# Fitting an antibody Fv to ribosomal protein bS6

The site on small ribosomal subunit protein bS6 from Mycobacterium tuberculosis poses a mixed chemical problem. Its strands and adjoining loops expose aromatic rings and methionines among arginines, lysines and glutamates, so a binder has to cover greasy surface without stranding the charges beside it.

Target sequence: MRPYEIMVILDPTLDERTVAPSLETFLNVVRKDGGKVEKVDIWGKRRLAYEIAKHAEGIYVVIDVKAAPATVSELDRQLSLNESVLRTKVMRTDKH

Starting Fv: VH: QITLKESGPTLVKPTQTLTLTCTFSGFSLSTSSVDVSWIRQPPGKALEWLASIFRGDRKSYNPSLKSRLTVTKDTSKNQVVLTMTNMDPVDTATYYCARVEYGRFDYWGQGTLVTVSS VL: DIQMTQSPSSLSTSVGDRVTITCRASQDVLFQLAWYQQKPGKAPKLLIYDADDLQSGVASRFSGSGSGTDFTFTISSLQPEDVATYFCQQVHQSPTTFGQGTKLEIK

Structure prediction before any mutation:
């Protein structure tokens, strides 16, 4: 199990109240494989320095997990297939 | 090979309007989805982002300069055009156009120095 | 606006030395930070994006690290052709902003 930080940028038209519930389905990938979701931090809507899928804004969510690399790869894959997910970036936080 | 080239005047007088053109080679704006930005660099100083025009024709401007800037795209000429009004000696800088990928600039033009003086 | 502050403003070292340059953001920018090299009279060249990802065609002696507000750019073994100014860019939030640069020279 290794610590990861995952940046998720969501469609800005989503209701922020639905963000945490909608992410739970994806986060269960981590829990099912024996990993742990340490934190889900919803930063909210921000104006992007660029454009993704014709959106100039996005809802930032930062997710801290401890999981196997294969588990994080599967989570990233599932998030990337969702139309409400504009971008993801996975980072291992224990690297020097 | 993708290349960008800035063109326009190298000397303007205070209060004049600057018009700069970025010309693309190695791909077509009419058939490719690309985002383009204008960035300037005063001599010996940091880069400053000016404006972007995105593949869907949406435009974004640096708020500090927004009232003076206009960016447009002419896909038939494979060009992006920047207009900056009311030029002042503090606007003396090298002006660059660049291709944008997730906010970073992966291809740059050579730059053109614009001097603003009486 | 997010302010980017680099340190040092200049440095002079020897060929083969390890070079370290830092960049601090005034706000958390996650890992949405890029590093550029600019040689005198030339356009900037993208070296590193997303804090630690090497741009295609860039030598492996260049690397980046950090997230949040504190970032480091490293040249593992300085080469003569690395004489340049290096600067960071945050791409987290509009307007995108740049560090003031670090001028690197060889003794």
């Amino acid at each position: 199990m290794r610590p990861y930080e995952i940046m998720v940028i969501l469609d800005p038209t989503l209701d922020e109240r639905t963000v945490a519930p909608s992410l739970e389905t994806f986060l269960n990938v981590v829990r099912k494989d024996g990993g742990k979701v340490e934190k889900v931090d919803i930063w909210g809507k921000r104006r992007l320095a660029y454009e993704i899928a014709k959106h100039a804004e996005g809802i930032y969510v930062v997710i801290d997990v401890k999981a196997a690399p294969a588990t994080v790869s599967e989570l990233d894959r599932q998030l990337s297939l969702n139309e409400s997910v504009l971008r993801t970036k996975v980072m291992r936080t224990d690297k020097h | 090979q993708i290349t960008l080239k800035e063109s326009g005047p190298t000397l303007v007088k205070p209060t004049q309007t600057l018009t700069l053109t970025c010309t693309f080679s190695g791909f077509s704006l009419s058939t490719s989805s690309v985002d383009v930005s204008w960035i300037r660099q005063p001599p010996g100083k940091a880069l400053e982002w000016l404006a972007s025009i995105f593949r869907g024709d949406r435009k974004s401007y640096n708020p500090s300069l927004k009232s003076r800037l206009t960016v447009t795209k002419d896909t038939s000429k494979n060009q992006v055009v920047l207009t900056m009004t009311n030029m002042d000696p503090v606007d003396t800088a090298t002006y660059y156009c660049a291709r944008v990928e997730y906010g970073r600039f992966d291809y740059w033009g050579q730059g053109t120095l614009v001097t603003v003086s009486s | 606006d997010i302010q980017m502050t680099q340190s040092p403003s200049s440095l002079s070292t020897s060929v083969g030395d390890r070079v370290t340059i830092t960049c601090r953001a005034s706000q958390d920018v996650l890992f949405q930070l890029a590093w550029y090299q600019q040689k005198p009279g030339k356009a900037p060249k993208l070296l590193i994006y997303d804090a630690d990802d090497l741009q295609s065609g860039v030598a492996s002696r260049f690397s980046g690290s950090g997230s949040g507000t504190d970032f480091t750019f490293t040249i593992s073994s300085l080469q003569p052709e690395d004489v340049a100014t290096y600067f960071c860019q945050q791409v987290h939030q509009s307007p995108t902003t740049f560090g003031q640069g670090t001028k690197l020279e060889i003794k």

All structures and outcomes here are computed, and experiments might show something different. Numbering runs sequentially along each chain and follows no antibody scheme. Binder residues are marked heavy or light, and unmarked residues belong to the target. Each design is built on, and compared with, the best so far, called the incumbent.

## Design 1

The substitutions are heavy G103S and light L30T and H92K. Heavy Gly103 grazes Ala49 and Tyr50, and light Leu30 covers Met7, Trp43, Tyr60 and Val62. Light His92 lies against Trp43 and Tyr60, with a hydrogen bond to Arg46 and a backbone one to Tyr60.

Against the target, the set makes for a much worse predicted binder. No reliable pose emerges, though lost cover around Trp43 and Tyr60 is a plausible cause.

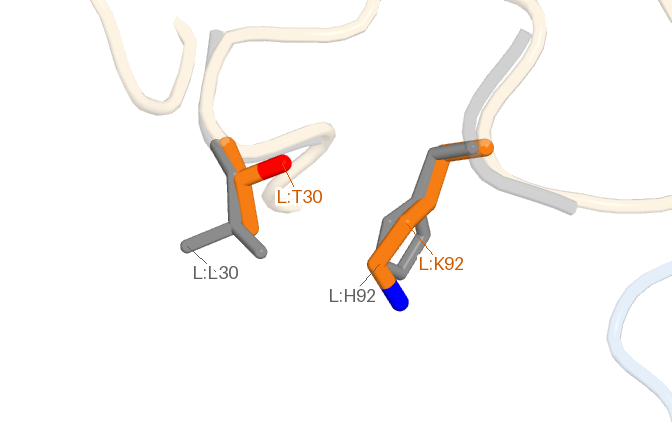
Light H92K and L30T, with the old binder laid onto the new pose, show old side chains in gray and new in orange, while target residues, blue in close-ups, are too distant to draw. Dashes in these pictures mark polar contacts in a single prediction; a bond that most other predictions lack is treated as absent in the text.

## Design 2

Heavy G56E joins light Q32E and D53N. Heavy Gly56 skims Glu51, light Gln32 rests on Met7 and Tyr60 and hydrogen-bonds to Tyr50 and Tyr60, and light Asp53 forms a salt bridge with Lys89.

Relative to the incumbent, these seem to leave predicted complex formation about the same. Light Glu32 keeps the old contacts and pairs with Arg87, while heavy Glu56 reaches Lys54 but sits near the like-charged Glu51. Lys89 trades its bridges to light Asp50 and Asp53 for one to light Asp52. Gains and costs may cancel.

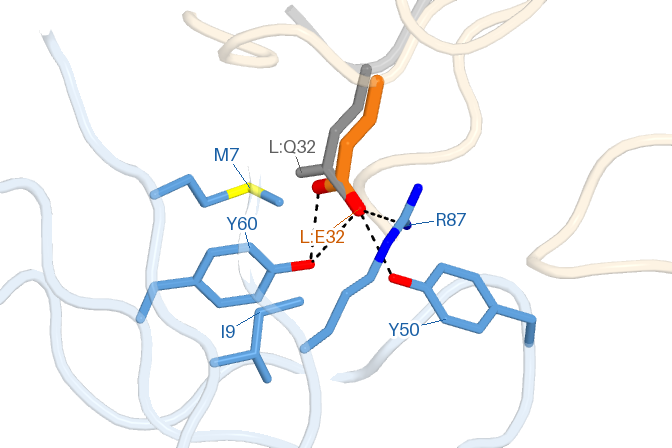
Light Q32E is shown with target Tyr50, Tyr60 and Arg87.

## Design 3

This design combines heavy Y102W with light Q93D and S94T. Heavy Tyr102 leans on Tyr50 and Arg87, light Gln93 brushes Arg46 through Ala49, and light Ser94 meets Arg47 with a hydrogen bond between backbones.

The predicted binding outcome, compared with the incumbent, is a loss. Heavy Trp102 exchanges Arg87 for Ile52, light Asp93 and Thr94 only graze Arg47 and Ala49, and the backbone bond disappears. These losses may outweigh the new packing.

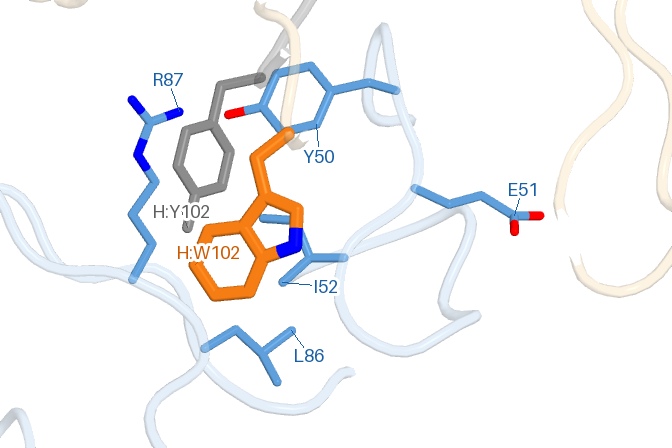
Heavy Y102W is shown with target Tyr50, Ile52 and Arg87.

## Design 4

The light chain takes Q32W, V91E and Q93N. Light Gln32 hydrogen-bonds to Tyr50 and Tyr60, while light Val91 and Gln93 make only glancing contact around Ala49.

The change seems to hurt predicted binding badly, and the complex cannot be placed with confidence. A bulky indole and a partly buried charge may both fit poorly near Tyr50.

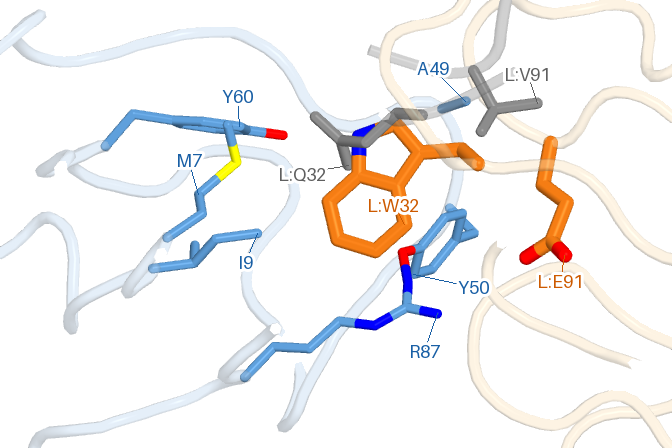
Light Q32W and V91E are shown with target Ala49, Tyr50 and Tyr60.

## Design 5

Heavy G56E and light Q32E return, now with light H92F. Heavy Gly56 skims Glu51, light Gln32 bonds to Tyr50 and Tyr60, and light His92 engages Trp43, Arg46 and Tyr60.

Against the target, the trio makes for a better predicted binder, which becomes the incumbent. Light Phe92 gives up the histidine's hydrogen bonds and nestles against Trp43, Arg46 and Tyr60. Light Glu32 bridges to Arg87, and heavy Glu56 to Lys54. Comparison with design 2 points to the phenyl ring suiting this aromatic patch, although the two designs also differ at light position 53.

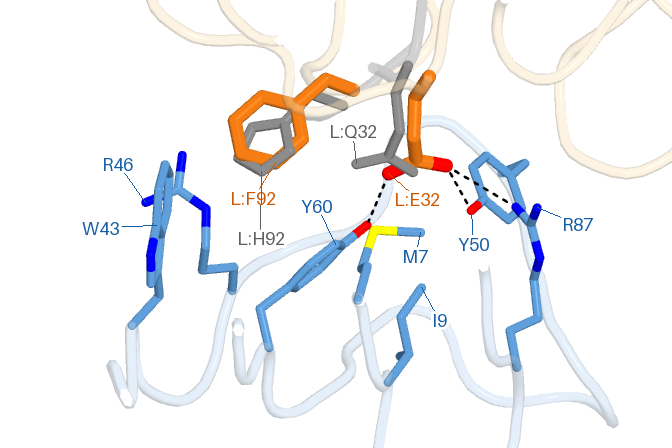
Light H92F and Q32E are shown with target Trp43, Arg46, Tyr50, Tyr60 and Arg87.

## Design 6

Heavy F54T and Y102F accompany light F31D. Heavy Phe54 rests on Glu51, heavy Tyr102 on Tyr50, Ile52 and Arg87, and light Phe31 on Met7, Lys89 and Met91.

Relative to the incumbent, these seem to disfavor the modelled complex. The pose shifts, and light Asp31 pairs with Lys89 but leaves Met7. Heavy Thr54 hardly reaches Glu51, and heavy Phe102 keeps only Tyr50. New salt bridges apparently fail to repay the lost packing.

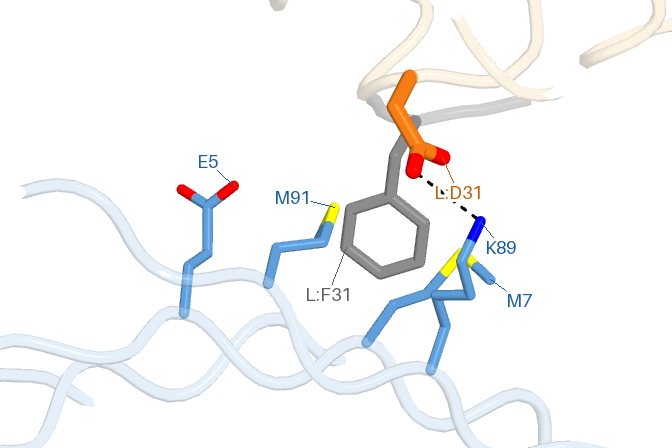
Light F31D is shown with target Met7, Lys89 and Met91.

## Design 7

The substitutions are light D53N, S94T and T96I. Light Asp53 pairs with Lys89, light Ser94 touches Ala49, and light Thr96 has no consistent partner.

The predicted binding outcome against the incumbent is a gain, and all three carry forward. Light Asn53 holds Lys89 by a hydrogen bond, light Thr94 and Ile96 both meet Ala49, and heavy Arg104 no longer sits close to Arg87. Added nonpolar contact and less charge repulsion may each contribute.

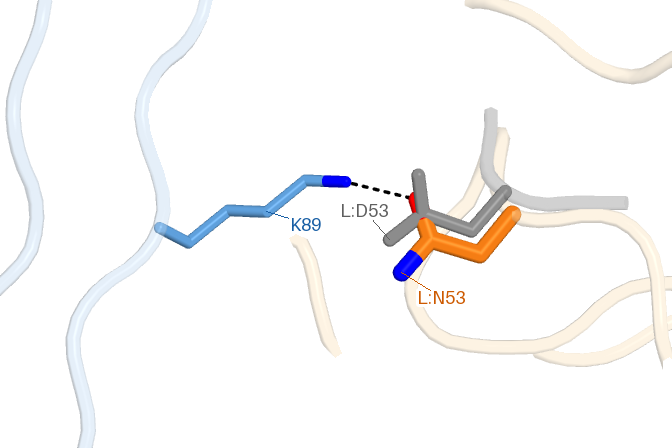
Light D53N is shown with target Lys89.

## Design 8

Heavy S33M comes with light F31Q and V91Y. Heavy Ser33 has no steady contact, light Phe31 lies across Met7, Arg87 and Lys89, and light Val91 touches Tyr50.

Against the target, these make for a far worse predicted binder. Light Gln31 bonds to Lys89 and touches Met91 but leaves Met7 and Arg87, while light Asp50 and Asn53 lose their hydrogen bonds to Lys89. Light Tyr91 stays on Tyr50, and heavy Met33 finds no partner. As in design 6, removing the ring of light Phe31 is a likely cost.

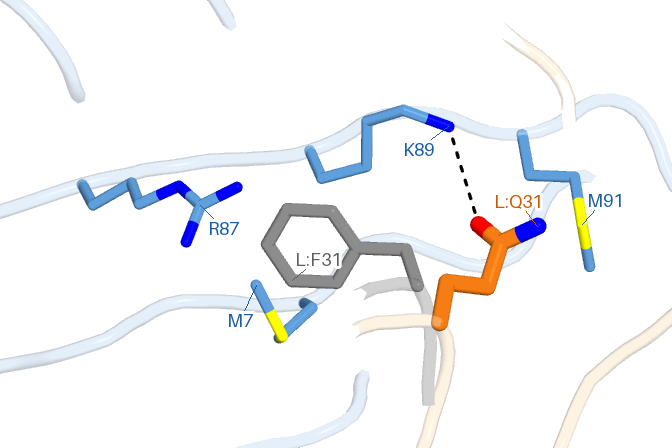
Light F31Q is shown with target Met7, Arg87, Lys89 and Met91.

## Design 9

Heavy S33G and Y102W join light F92Q. Heavy Ser33 lacks a partner, heavy Tyr102 touches Ile52, and light Phe92 covers Trp43, Arg46 and Tyr60.

Relative to the incumbent, the set is predicted to strongly disfavor complex formation. Light Gln92 makes only faint contacts, heavy Trp102 settles on Tyr50 and Arg87, and heavy Glu56 and Arg104 approach like charges. A flexible amide probably replaces the phenyl face poorly, though its effect is not isolated.

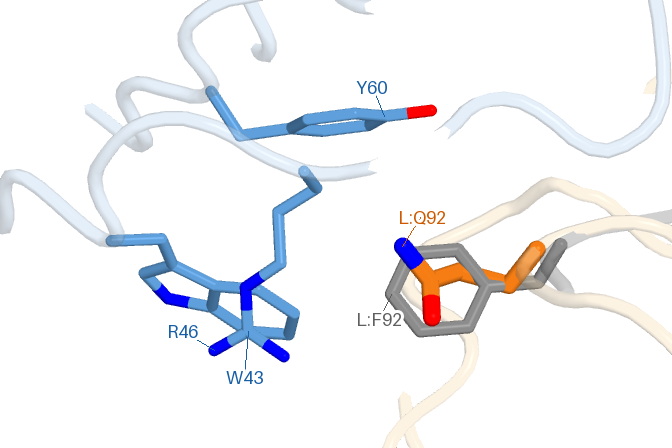
Light F92Q is shown with target Trp43, Arg46 and Tyr60.

## Design 10

This design carries heavy R55Y and light E32L and V91I. Heavy Arg55 lies against Lys54 and light Val91 against Tyr50, while light Glu32 bonds to Tyr50, Tyr60 and Arg87.

The change seems to hurt modelled binding greatly. Heavy Tyr55 and light Ile91 keep the same neighbors, but light Leu32 merely rests on the two tyrosines. Leaving their hydroxyls and Arg87 without this polar partner is the likeliest cost.

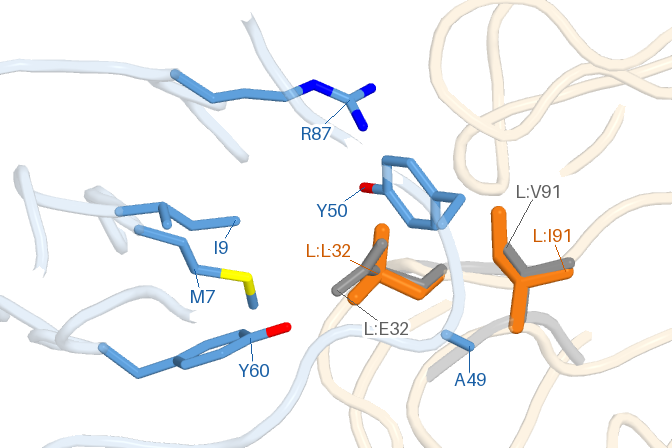
Light E32L and V91I are shown with target Tyr50, Tyr60 and Arg87.

## Design 11

Heavy Y102K is combined with the light reversions T94S and I96T. Heavy Tyr102 contacts Ile52, and light Thr94 and Ile96 contact Ala49.

The computed binding outcome against the incumbent is a large loss. Light Ser94 regains its backbone bond to Arg47, but light Thr96 scarcely reaches Ala49. Heavy Lys102 lies on Tyr50, and heavy Arg104 again nears Arg87. Thinner packing and extra positive charge by a basic surface may share the blame.

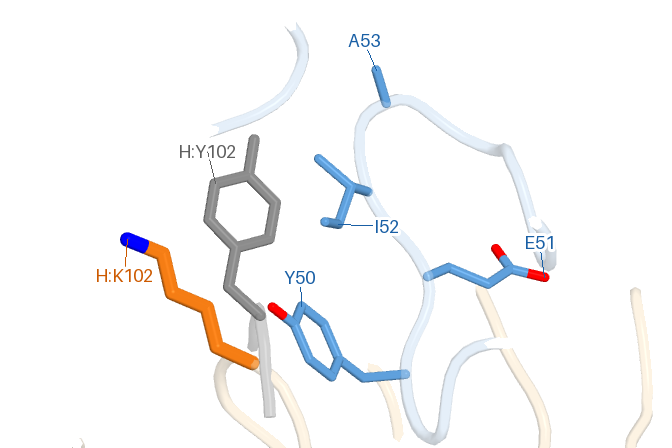
Heavy Y102K is shown with target Tyr50, Glu51 and Ile52.

## Design 12

The light chain takes D50E, D52W and N53E. All three old residues bond to Lys89, while light Asp50 also pairs with Arg87 and light Asp52 touches Met91.

Against the target, these make for a much poorer predicted binder. Light Glu50 bridges Arg87 and Lys89, but light Trp52 turns to His96, light Glu53 disengages, and light Glu32 loses its bonds to Tyr60 and Arg87. Net charge is unchanged, suggesting that placement matters in this network.

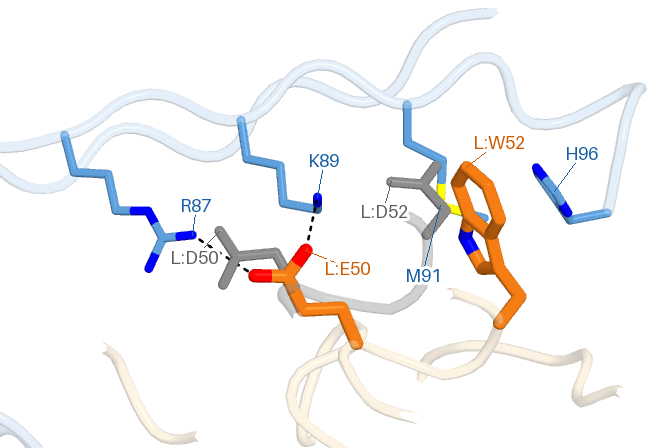
Light D50E and D52W are shown with target Arg87, Lys89, Met91 and His96.

## Design 13

Heavy Y102F accompanies light E32M and F92L. Heavy Tyr102 touches Ile52, light Glu32 links Tyr50, Tyr60 and Arg87, and light Phe92 spans Trp43, Arg46 and Tyr60.

Relative to the incumbent, these seem to sharply disfavor the modelled complex. Light Met32 meets Ile9 and Tyr50 without polar bonds, light Leu92 retains only Tyr60, and heavy Phe102 sits loosely. Hydrophobicity alone appears to replace neither the carboxylate nor the flat ring.

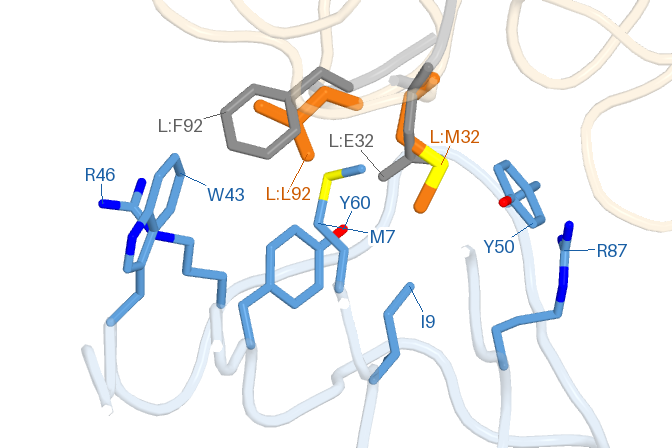
Light E32M and F92L are shown with target Ile9, Trp43, Tyr50 and Tyr60.

## Design 14

Here heavy Y102F comes with light E32W and Q93N. Heavy Tyr102 meets Ile52, light Glu32 holds Tyr50, Tyr60 and Arg87, and light Gln93 hydrogen-bonds to Arg46.

The change seems to hurt predicted binding severely, leaving no trustworthy pose. Design 4 shares both light substitutions and fares alike, and crowding by the indole is a possible cause.

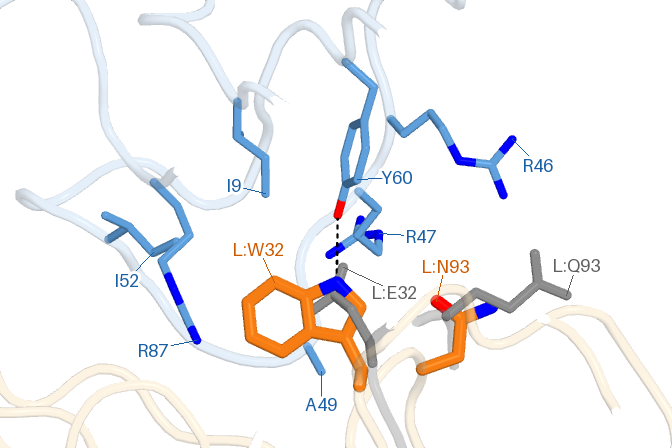
Light E32W and Q93N are shown with target Arg46, Tyr60 and Arg87.

## Design 15

The substitutions are heavy R55Y and light E32G and D50Q. Heavy Arg55 touches Lys54. Light Glu32 and Asp50 both pair with Arg87, the former also bonding to Tyr50 and Tyr60 and the latter to Lys89.

The predicted binding outcome against the incumbent is a large loss. The pose is too uncertain to interpret, but removing both acidic partners of Arg87 is a reasonable suspect.

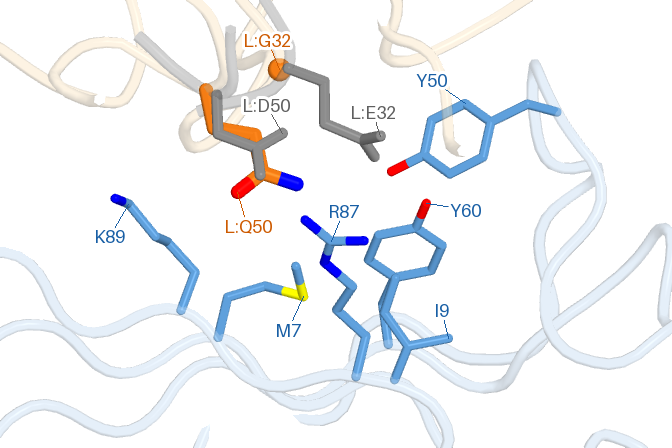
Light D50Q and E32G are shown with target Tyr50, Tyr60, Arg87 and Lys89.

## Design 16

Heavy S33G joins light V29I and Q93D. Neither heavy Ser33 nor light Val29 steadily touches the target, and light Gln93 hydrogen-bonds to Arg46.

Against the target, the set makes for a better predicted binder and is kept. Heavy Gly33 and light Ile29 still lack partners, and light Asp93 only brushes Arg46 and Ala49. Heavy Tyr102 regains Tyr50 and Arg87, while some light-chain packing on Met7, Ala49 and Tyr60 is lost. The contacts do not explain the gain, which may reflect loop shape or longer-range attraction.

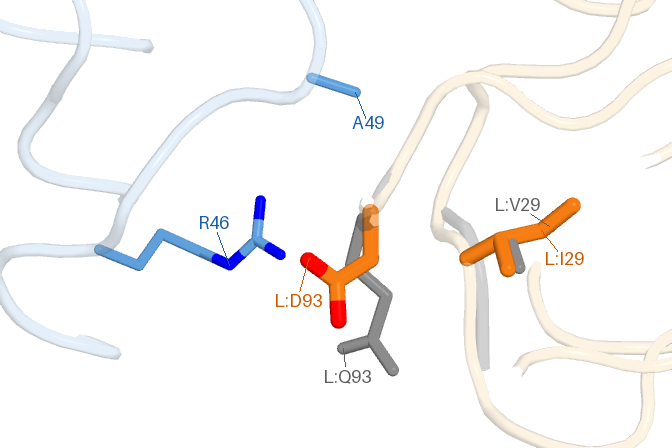
Light Q93D and V29I are shown with target Arg46 and Ala49.

## The resulting Fv

Design 16 is the overall best and is predicted to bind far better than the start. It carries heavy S33G and G56E, and light V29I, Q32E, D53N, H92F, Q93D, S94T and T96I.

Final sequence: VH: QITLKESGPTLVKPTQTLTLTCTFSGFSLSTSGVDVSWIRQPPGKALEWLASIFREDRKSYNPSLKSRLTVTKDTSKNQVVLTMTNMDPVDTATYYCARVEYGRFDYWGQGTLVTVSS VL: DIQMTQSPSSLSTSVGDRVTITCRASQDILFELAWYQQKPGKAPKLLIYDADNLQSGVASRFSGSGSGTDFTFTISSLQPEDVATYFCQQVFDTPITFGQGTKLEIK

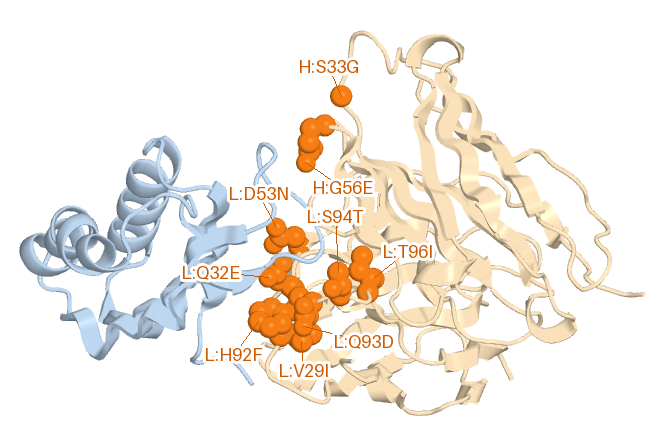
The whole final complex shows the target in pale blue and the binder in pale orange, with side chains that differ from the start as orange spheres.

## What this target wants

Because substitutions come in groups, preferences at single positions are inferences. The predictions favor an interface carried mainly by the light chain, with glutamate, or the starting glutamine, at light 32 to hydrogen-bond to Tyr50 and Tyr60. Around it they favor flat rings: light Phe92 against Trp43 and Arg46, and light Phe31 across Met7, Arg87 and Lys89. Light Leu30 adds nonpolar cover on Trp43 and Tyr60.

For Arg87 and Lys89, they favor short acidic or amide side chains, as in light Asp50, Asp52 and Asn53. Along the target loop, the best design places light Thr94 on Ala49, light Val91 and heavy Phe54 and Tyr102 on Tyr50, and heavy Arg58 in a salt bridge with Glu51.

The predictions disfavor designs that make light 32 nonpolar, bulky or glycine, remove the ring at light 31 or 92, enlarge the side chains facing Lys89, or replace heavy Tyr102, even with another aromatic residue.